The starting design is an 87-residue minibinder that lays a strand and two helices against an ATPase-containing protein from Cellulophaga phage phiST. Every complex here is modelled, and every binding outcome is a prediction drawn from those models.

Target, possibly one domain of the protein: MKMERIMQKSQNNNKVIFLLGEICSGKDTYANNNFTNGEIVVSIGDIVRKISNKKQRISNKDLDQTIIKECKKIYESLQNKTIVFVGIRQEIVYLELAKDFEDKQSIILTASSKVLKDRYESRGDEKDKNLTYEQAHNIDLQLGLFNLIHLVLREERLLTVIKTD

Starting binder: GETTVIIDKDKPSAKNLGEAIETLAQILKNMLSEDMKYFVNNASSETRKELDKLFKQLIDYAKSGNPKKAFKALKKLLELIDKILKS

Computed backbone of the complex, before any changes:
């Protein structure tokens, strides 16, 4: 058993795509339109909501670790797949997942703040119900989205940015 | 419409360099807006003035088609942001 695991693989041979962006930048639409050929698309927002429904109180550190564990479960038994993580907001989650992949790509979706706000206010999504755009934007920043985008902008040689406006 | 902007920092394309730099500047400015307050309130007055100056320079050089100066301004901007994040 242990010998067979060592002989089969010592390193993850899947590809990862990190689809990043602010609220209402179009991440879900982009993913639906562009990852239709067998890619494993993972919504971080869905994972967070599932965790929140199961636990009444969770620290931000424990939330980050739970997200990391759930994501790793998805790909630890996969080979030769492309995994697309949609909507990571936390630098530590990105870093811990990126470590497992040699073949990795980040895609940043963006639009002007005015367009993002207009989209947010017009979409009427149930999950947006008691939050202004500014409050939702602040939650992303508190989770570390700015630190994550800044890290990607500084560290990655090849940047892919999608303007959705 | 979606517009794809690809930026190779080692070999920036002259065709879209101005658009690429303007797009990056907009991303950074979106995330440092006055509405957020967190980074603005934690930065000194001098640092906030330098931030505004670098954003203006980046956008101006990108719009004028001066990619070497735009890329240099971008590097200075990212370094200043790193300093703020570490403080």
């Amino acid at each position: 058993m242990k010998m067979e695991r060592i002989m089969q693989k010592s390193q993850n041979n899947n590809k990862v795509i990190f689809l990043l962006g602010e609220i209402c930048s179009g991440k879900d639409t982009y993913a639906n339109n562009n990852f239709t050929n067998g890619e494993i698309v993972v919504s971080i927002g869905d994972i967070v909501r599932k965790i929140s429904n199961k636990k009444q109180r969770i620290s931000n550190k424990d939330l980050d670790q739970t997200i990391i564990k759930e994501c790793k479960k998805i790909y630890e038994s996969l080979q030769n797949k492309t995994i697309v993580f949609v909507g990571i907001r936390q630098e530590i989650v990105y870093l811990e997942l990126a470590k497992d992949f040699e073949d990795k790509q980040s895609i940043i979706l963006t639009a002007s703040s005015k367009v993002l706000k207009d989209r947010y206010e017009s979409r009427g999504d149930e999950k947006d119900k008691n939050l202004t755009y500014e409050q939702a934007h602040n939650i992303d920043l508190q989770l570390g989205l700015f630190n994550l985008i800044h890290l990607v902008l500084r560290e990655e040689r090849l940047l892919t940015v999608i303007k959705t406006d | 419409g979606e517009t794809t902007v690809i930026i190779d920092k080692d070999k920036p394309s002259a065709k879209n360099l101005g658009e690429a730099i303007e797009t990056l500047a907009q991303i950074l400015k979106n995330m440092l807006s006055e509405d957020m307050k967190y980074f603005v309130n934690n930065a000194s007055s001098e640092t906030r003035k330098e931030l505004d100056k670098l954003f203006k320079q980046l956008i101006d050089y990108a719009k004028s088609g001066n990619p070497k100066k735009a890329f240099k301004a971008l590097k200075k901007l990212l370094e200043l942001i790193d300093k703020i994040l570490k403080s």

The binder's first strand pairs backbone to backbone with target L159, V161 and K163, and the following loop meets target R157. Its first and fourth helices cover target F146, H150 and L153. This design is our baseline until a variant is predicted to beat it, and only then do edits carry forward.

We begin with I7L. Binder I7 pairs with target L159 and rests against it. Relative to the baseline, I7L is predicted to bind about the same, so it is dropped. Leucine keeps both interactions, suggesting that either branched shape fits.

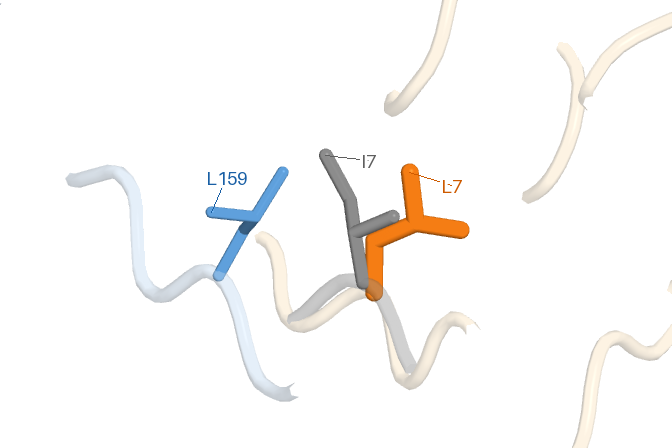
I7L beside target L159, with the old side chain gray, the new one orange and the target blue. Each close-up shows one of several predicted models, with close polar atoms joined by dashes; the text follows the consensus of the predictions, so the two can differ.

Next comes V5F+E79L. Binder V5 pairs with target V161, while E79, on the fourth helix, grazes target R154. With these edits, the target is predicted to be engaged better, making this the baseline. F5 keeps the pairing and L79 has no stable target contact, so neither clearly explains the gain.

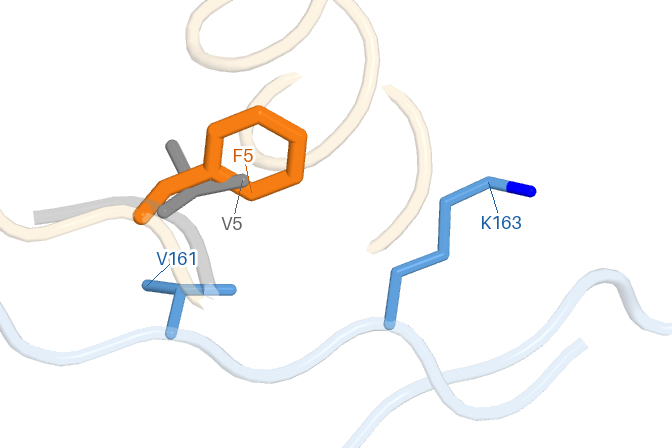
V5F beside target V161 and K163.

Round three tries K9R+L24A. The binder's loop residue K9 hydrogen-bonds to the backbone of target L153, R154, E156 and R157, and first-helix L24 touches target L159. The variant shows greatly reduced predicted binding. R9 loses the bond to target R154 and the close fit against R157 and L159, while A24 touches target L153. Arginine may suit this helix end poorly, or alanine may leave a cavity.

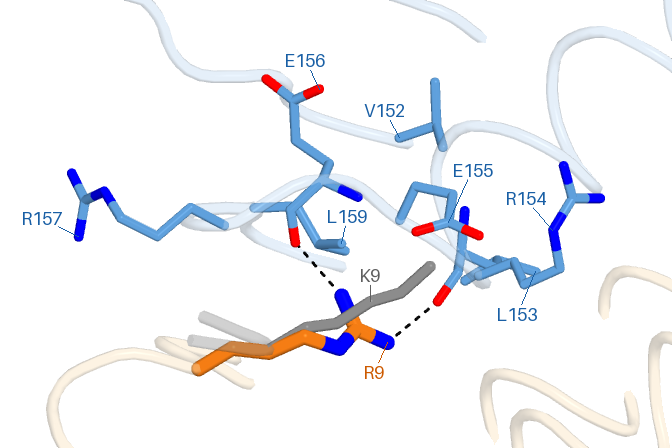
K9R near target L153, R154, E156 and R157, with the old binder laid onto the new pose.

L17Q changes a first-helix residue with no lasting target contact. It is expected to bind worse than the baseline. Glutamine makes no lasting contact either, but binder L24 shifts from target L159 to L153, and binder I27 leaves target V161. The polar replacement may alter how the helix sits.

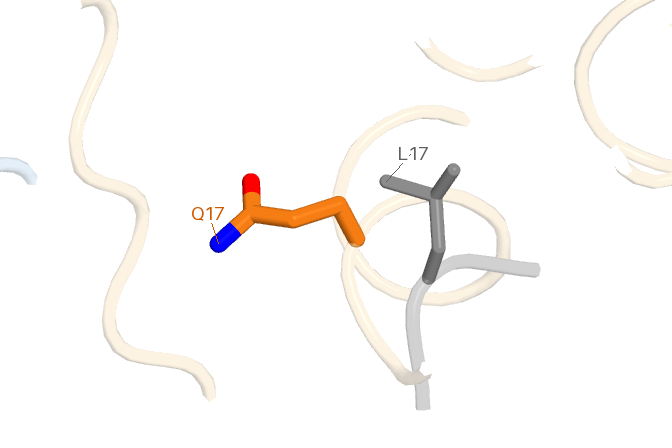
L17Q, with no target residue close enough to draw.

Round five combines F5Y+N30L+L85V. Binder F5 pairs with target V161, first-helix N30 hydrogen-bonds to target E22, A111, S113 and H137, and fourth-helix L85 touches target F146. Predicted engagement is far worse. Y5 stays paired, but L30 merely leans on target H137 and V85 loses contact. Removing those hydrogen bonds is a plausible cost, though no edit is isolated.

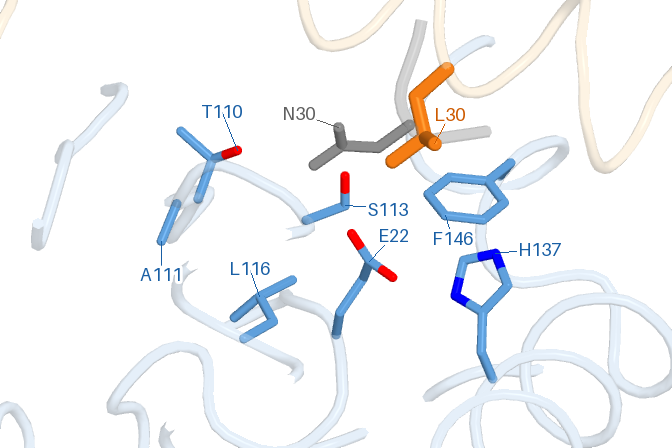
N30L among target E22, A111, S113 and H137.

D82H replaces a fourth-helix aspartate that lies against target H150 and forms a salt bridge with target R154. The variant shows reduced predicted binding. Histidine touches both but trades the bridge for a hydrogen bond, while binder N30 loses its bonds to target E22 and A111. Either loss could matter in this background.

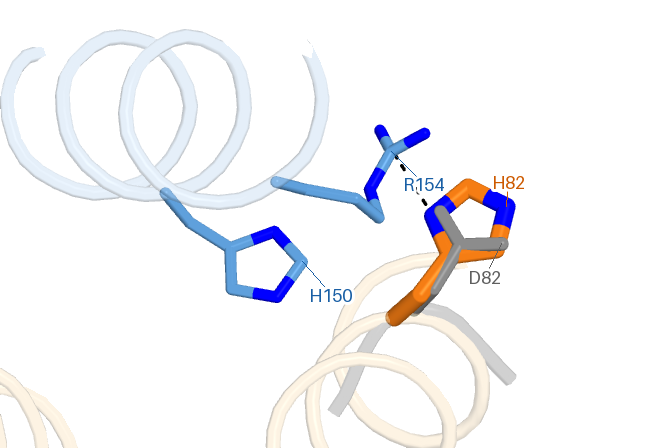
D82H beside target H150 and R154.

T3E+I7F changes strand residues paired with target K163 and L159, respectively. Relative to the baseline, it is predicted to bind far worse. The binder cannot be placed reliably, so there are no trustworthy contacts to explain why.

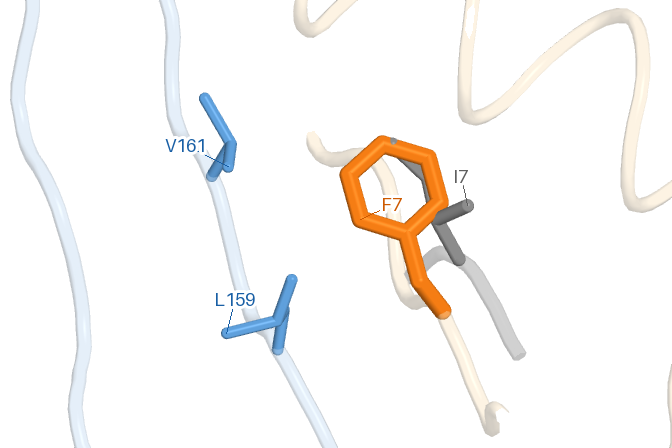
I7F with target L159 and V161.

Round eight tries D10Q, where the binder's loop forms a salt bridge with target R157. With glutamine in place, predicted engagement improves, and the edit joins the baseline. Q10 lies against target R157 and hydrogen-bonds to it, while the first helix gains contacts with target I108 and V161. A neutral partner may suffice because binder D8 supplies negative charge nearby.

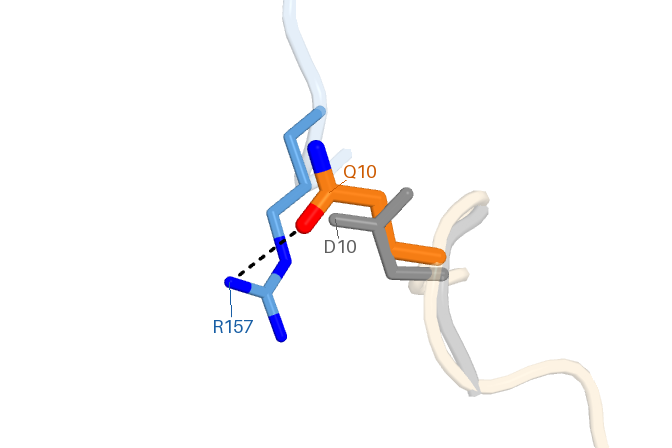
D10Q beside target R157.

N30K revisits the binder asparagine bonded to target E22, A111, S113 and H137. The variant shows improved predicted binding and becomes the baseline. Lysine keeps the bonds to target A111 and S113, forms a salt bridge with target E22 and reaches target F146. Its charged tip and long hydrocarbon stem seem to suit this mixed surface.

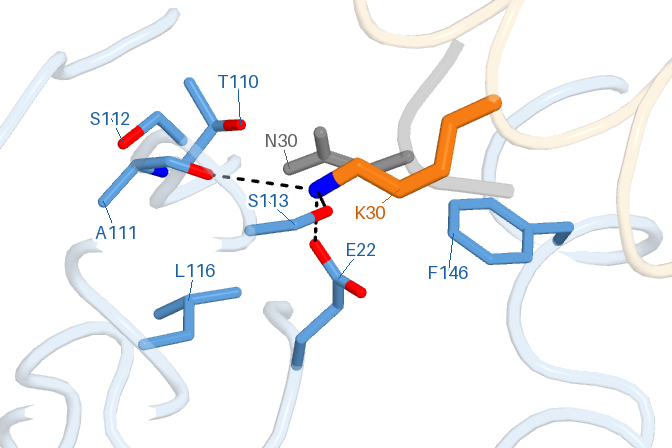
N30K among target E22, A111, S113 and F146.

Round ten brings Q10W+T23I+I81L. Binder Q10 bonds to target R157, first-helix T23 brushes target T110, V161 and K163, and fourth-helix I81 meets target H150. This combination is expected to bind far worse than the baseline. I23 sits more closely against its neighbours and L81 keeps its contact, but W10 loses the hydrogen bond and binder K30 leaves target F146. Those losses may contribute, though the edits cannot be separated.

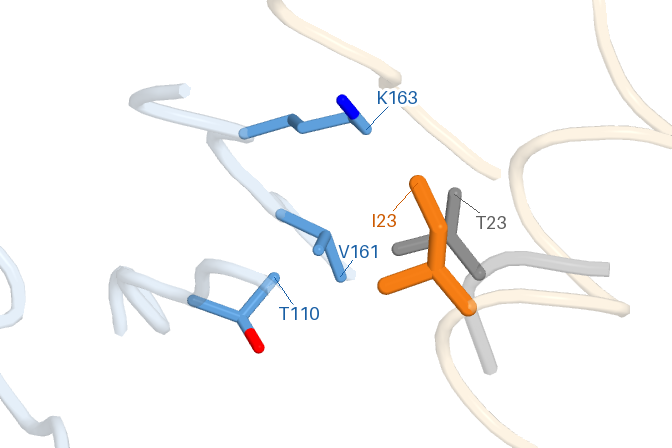
T23I beside target T110, V161 and K163.

K9E+E34R reverses two loop charges. Binder K9 grips the target backbone around L153 to R157, and E34 hydrogen-bonds to target H137. With both edits, predicted engagement is far worse. New salt bridges join E9 to target R157 and R34 to target E22, but the lysine's backbone bonds vanish. Glutamate's side chain cannot donate to backbone carbonyls, which may outweigh the new bridges.

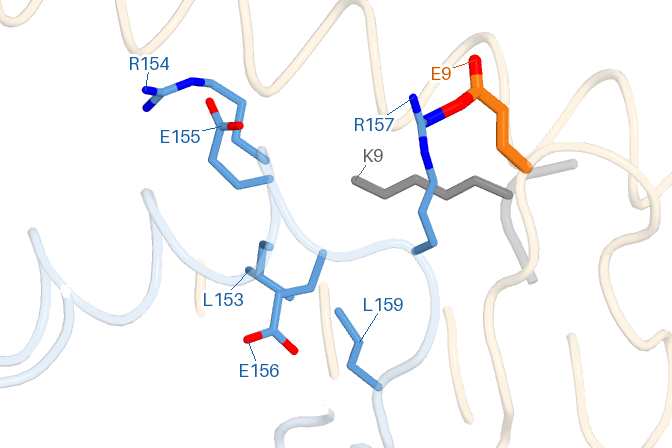
K9E near target L153, R154, E156 and R157.

L78W+L79Y enlarges fourth-helix neighbours. Binder L78 nestles against target L153 and R154, its backbone bonded to target H150, while L79 skims target R154. The variant shows sharply reduced predicted binding. W78 also reaches target L159 but loses the H150 bond, and Y79 finds no stable partner. Extra bulk may displace the helix.

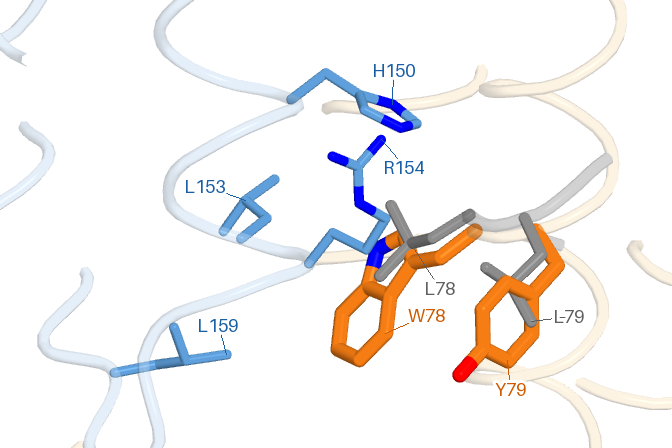
L78W+L79Y near target H150, L153, R154 and L159.

Round thirteen combines I7L+D35P+D82H. Binder I7 pairs with target L159, loop residue D35 touches target L141 and F146, and D82 meets target H150 and R154. The trio is predicted to bind better and becomes the baseline. Each position keeps those neighbours, although H82 gives up the salt bridge, and binder M36 gains target N147. Proline plausibly suits the hydrophobic patch better than aspartate. I7L alone was predicted to be neutral and D82H alone unfavourable, but on earlier baselines, so credit for D35P remains an inference.

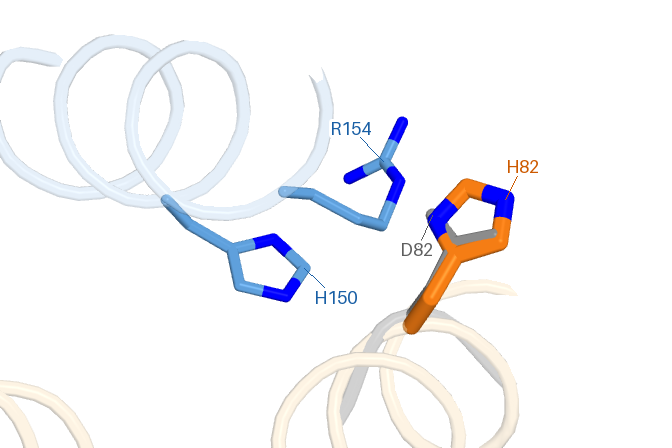
D82H with target H150 and R154.

L78F changes only the binder leucine lying against target L153 and R154. With phenylalanine there, the target is predicted to be engaged far worse. F78 keeps the old contacts, but binder L24 leaves target L153 and binder H82 leaves target H150. As with tryptophan, a larger ring may crowd the surrounding interface.

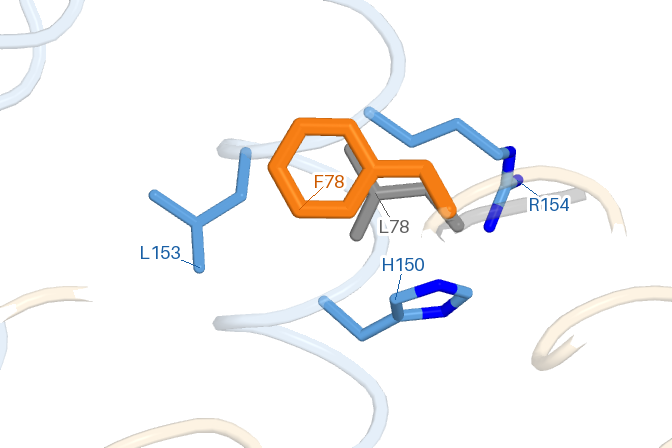
L78F beside target H150, L153 and R154.

Next is F5L+M31E+L85S. Binder F5 pairs with target V161, first-helix M31 covers target F146 and H150, and L85 lightly touches target N147 and H150. The variant shows much weaker predicted binding. L5 stays paired, E31 adds a hydrogen bond to target H150, and S85 loses contact. Placing a charge against target F146 may be costly, though the other edits could share the blame.

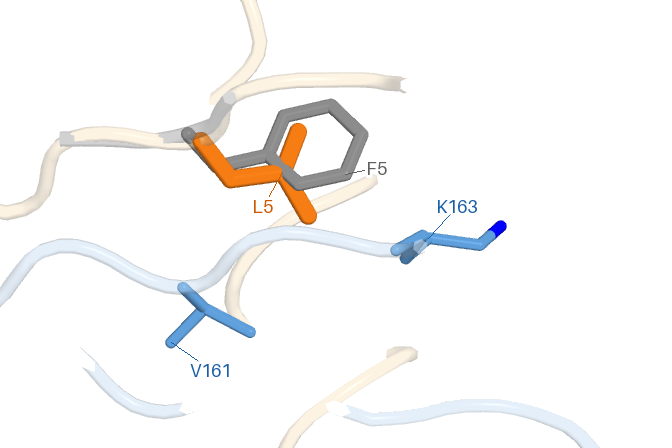
F5L beside target V161 and K163.

Q26K alters a first-helix residue with no persistent target contact in the baseline. It is expected to bind about the same and is not kept. Lysine finds no partner either, which likely explains the indifference.

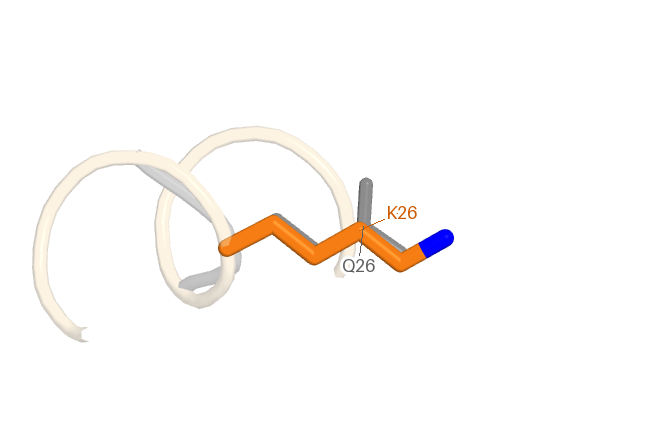
Q26K, with no target residue close enough to draw.

The best design comes from round thirteen and carries V5F+I7L+D10Q+N30K+D35P+E79L+D82H. Its interface is confidently modelled, and it is predicted to bind far better than the start.

Final binder: GETTFILDKQKPSAKNLGEAIETLAQILKKMLSEPMKYFVNNASSETRKELDKLFKQLIDYAKSGNPKKAFKALKKLLLLIHKILKS

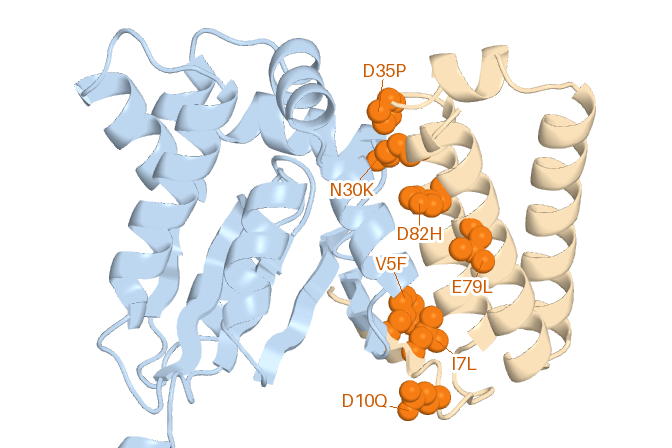
The final complex, with the target pale blue, the binder pale orange and changed side chains as orange spheres.

For this target, the predictions favor a strand whose positions 3, 5 and 7 pair with target K163, V161 and L159, with phenylalanine accepted at 5 and isoleucine or leucine at 7. They favor lysine at binder position 9 for the target backbone, glutamine at 10 for target R157, and lysine at 30 for the polar site around target E22.

Across target L141, F146, H150 and L153, they favor moderately sized nonpolar side chains, as in binder L24, M31, P35, L78 and I81, though several were only tested in combination. The clearest things to avoid are an aromatic ring at binder position 78 and polar glutamine at 17. With less certainty, the predictions also argue against replacing K9, removing the polar tip at 30 or putting a charge at 31.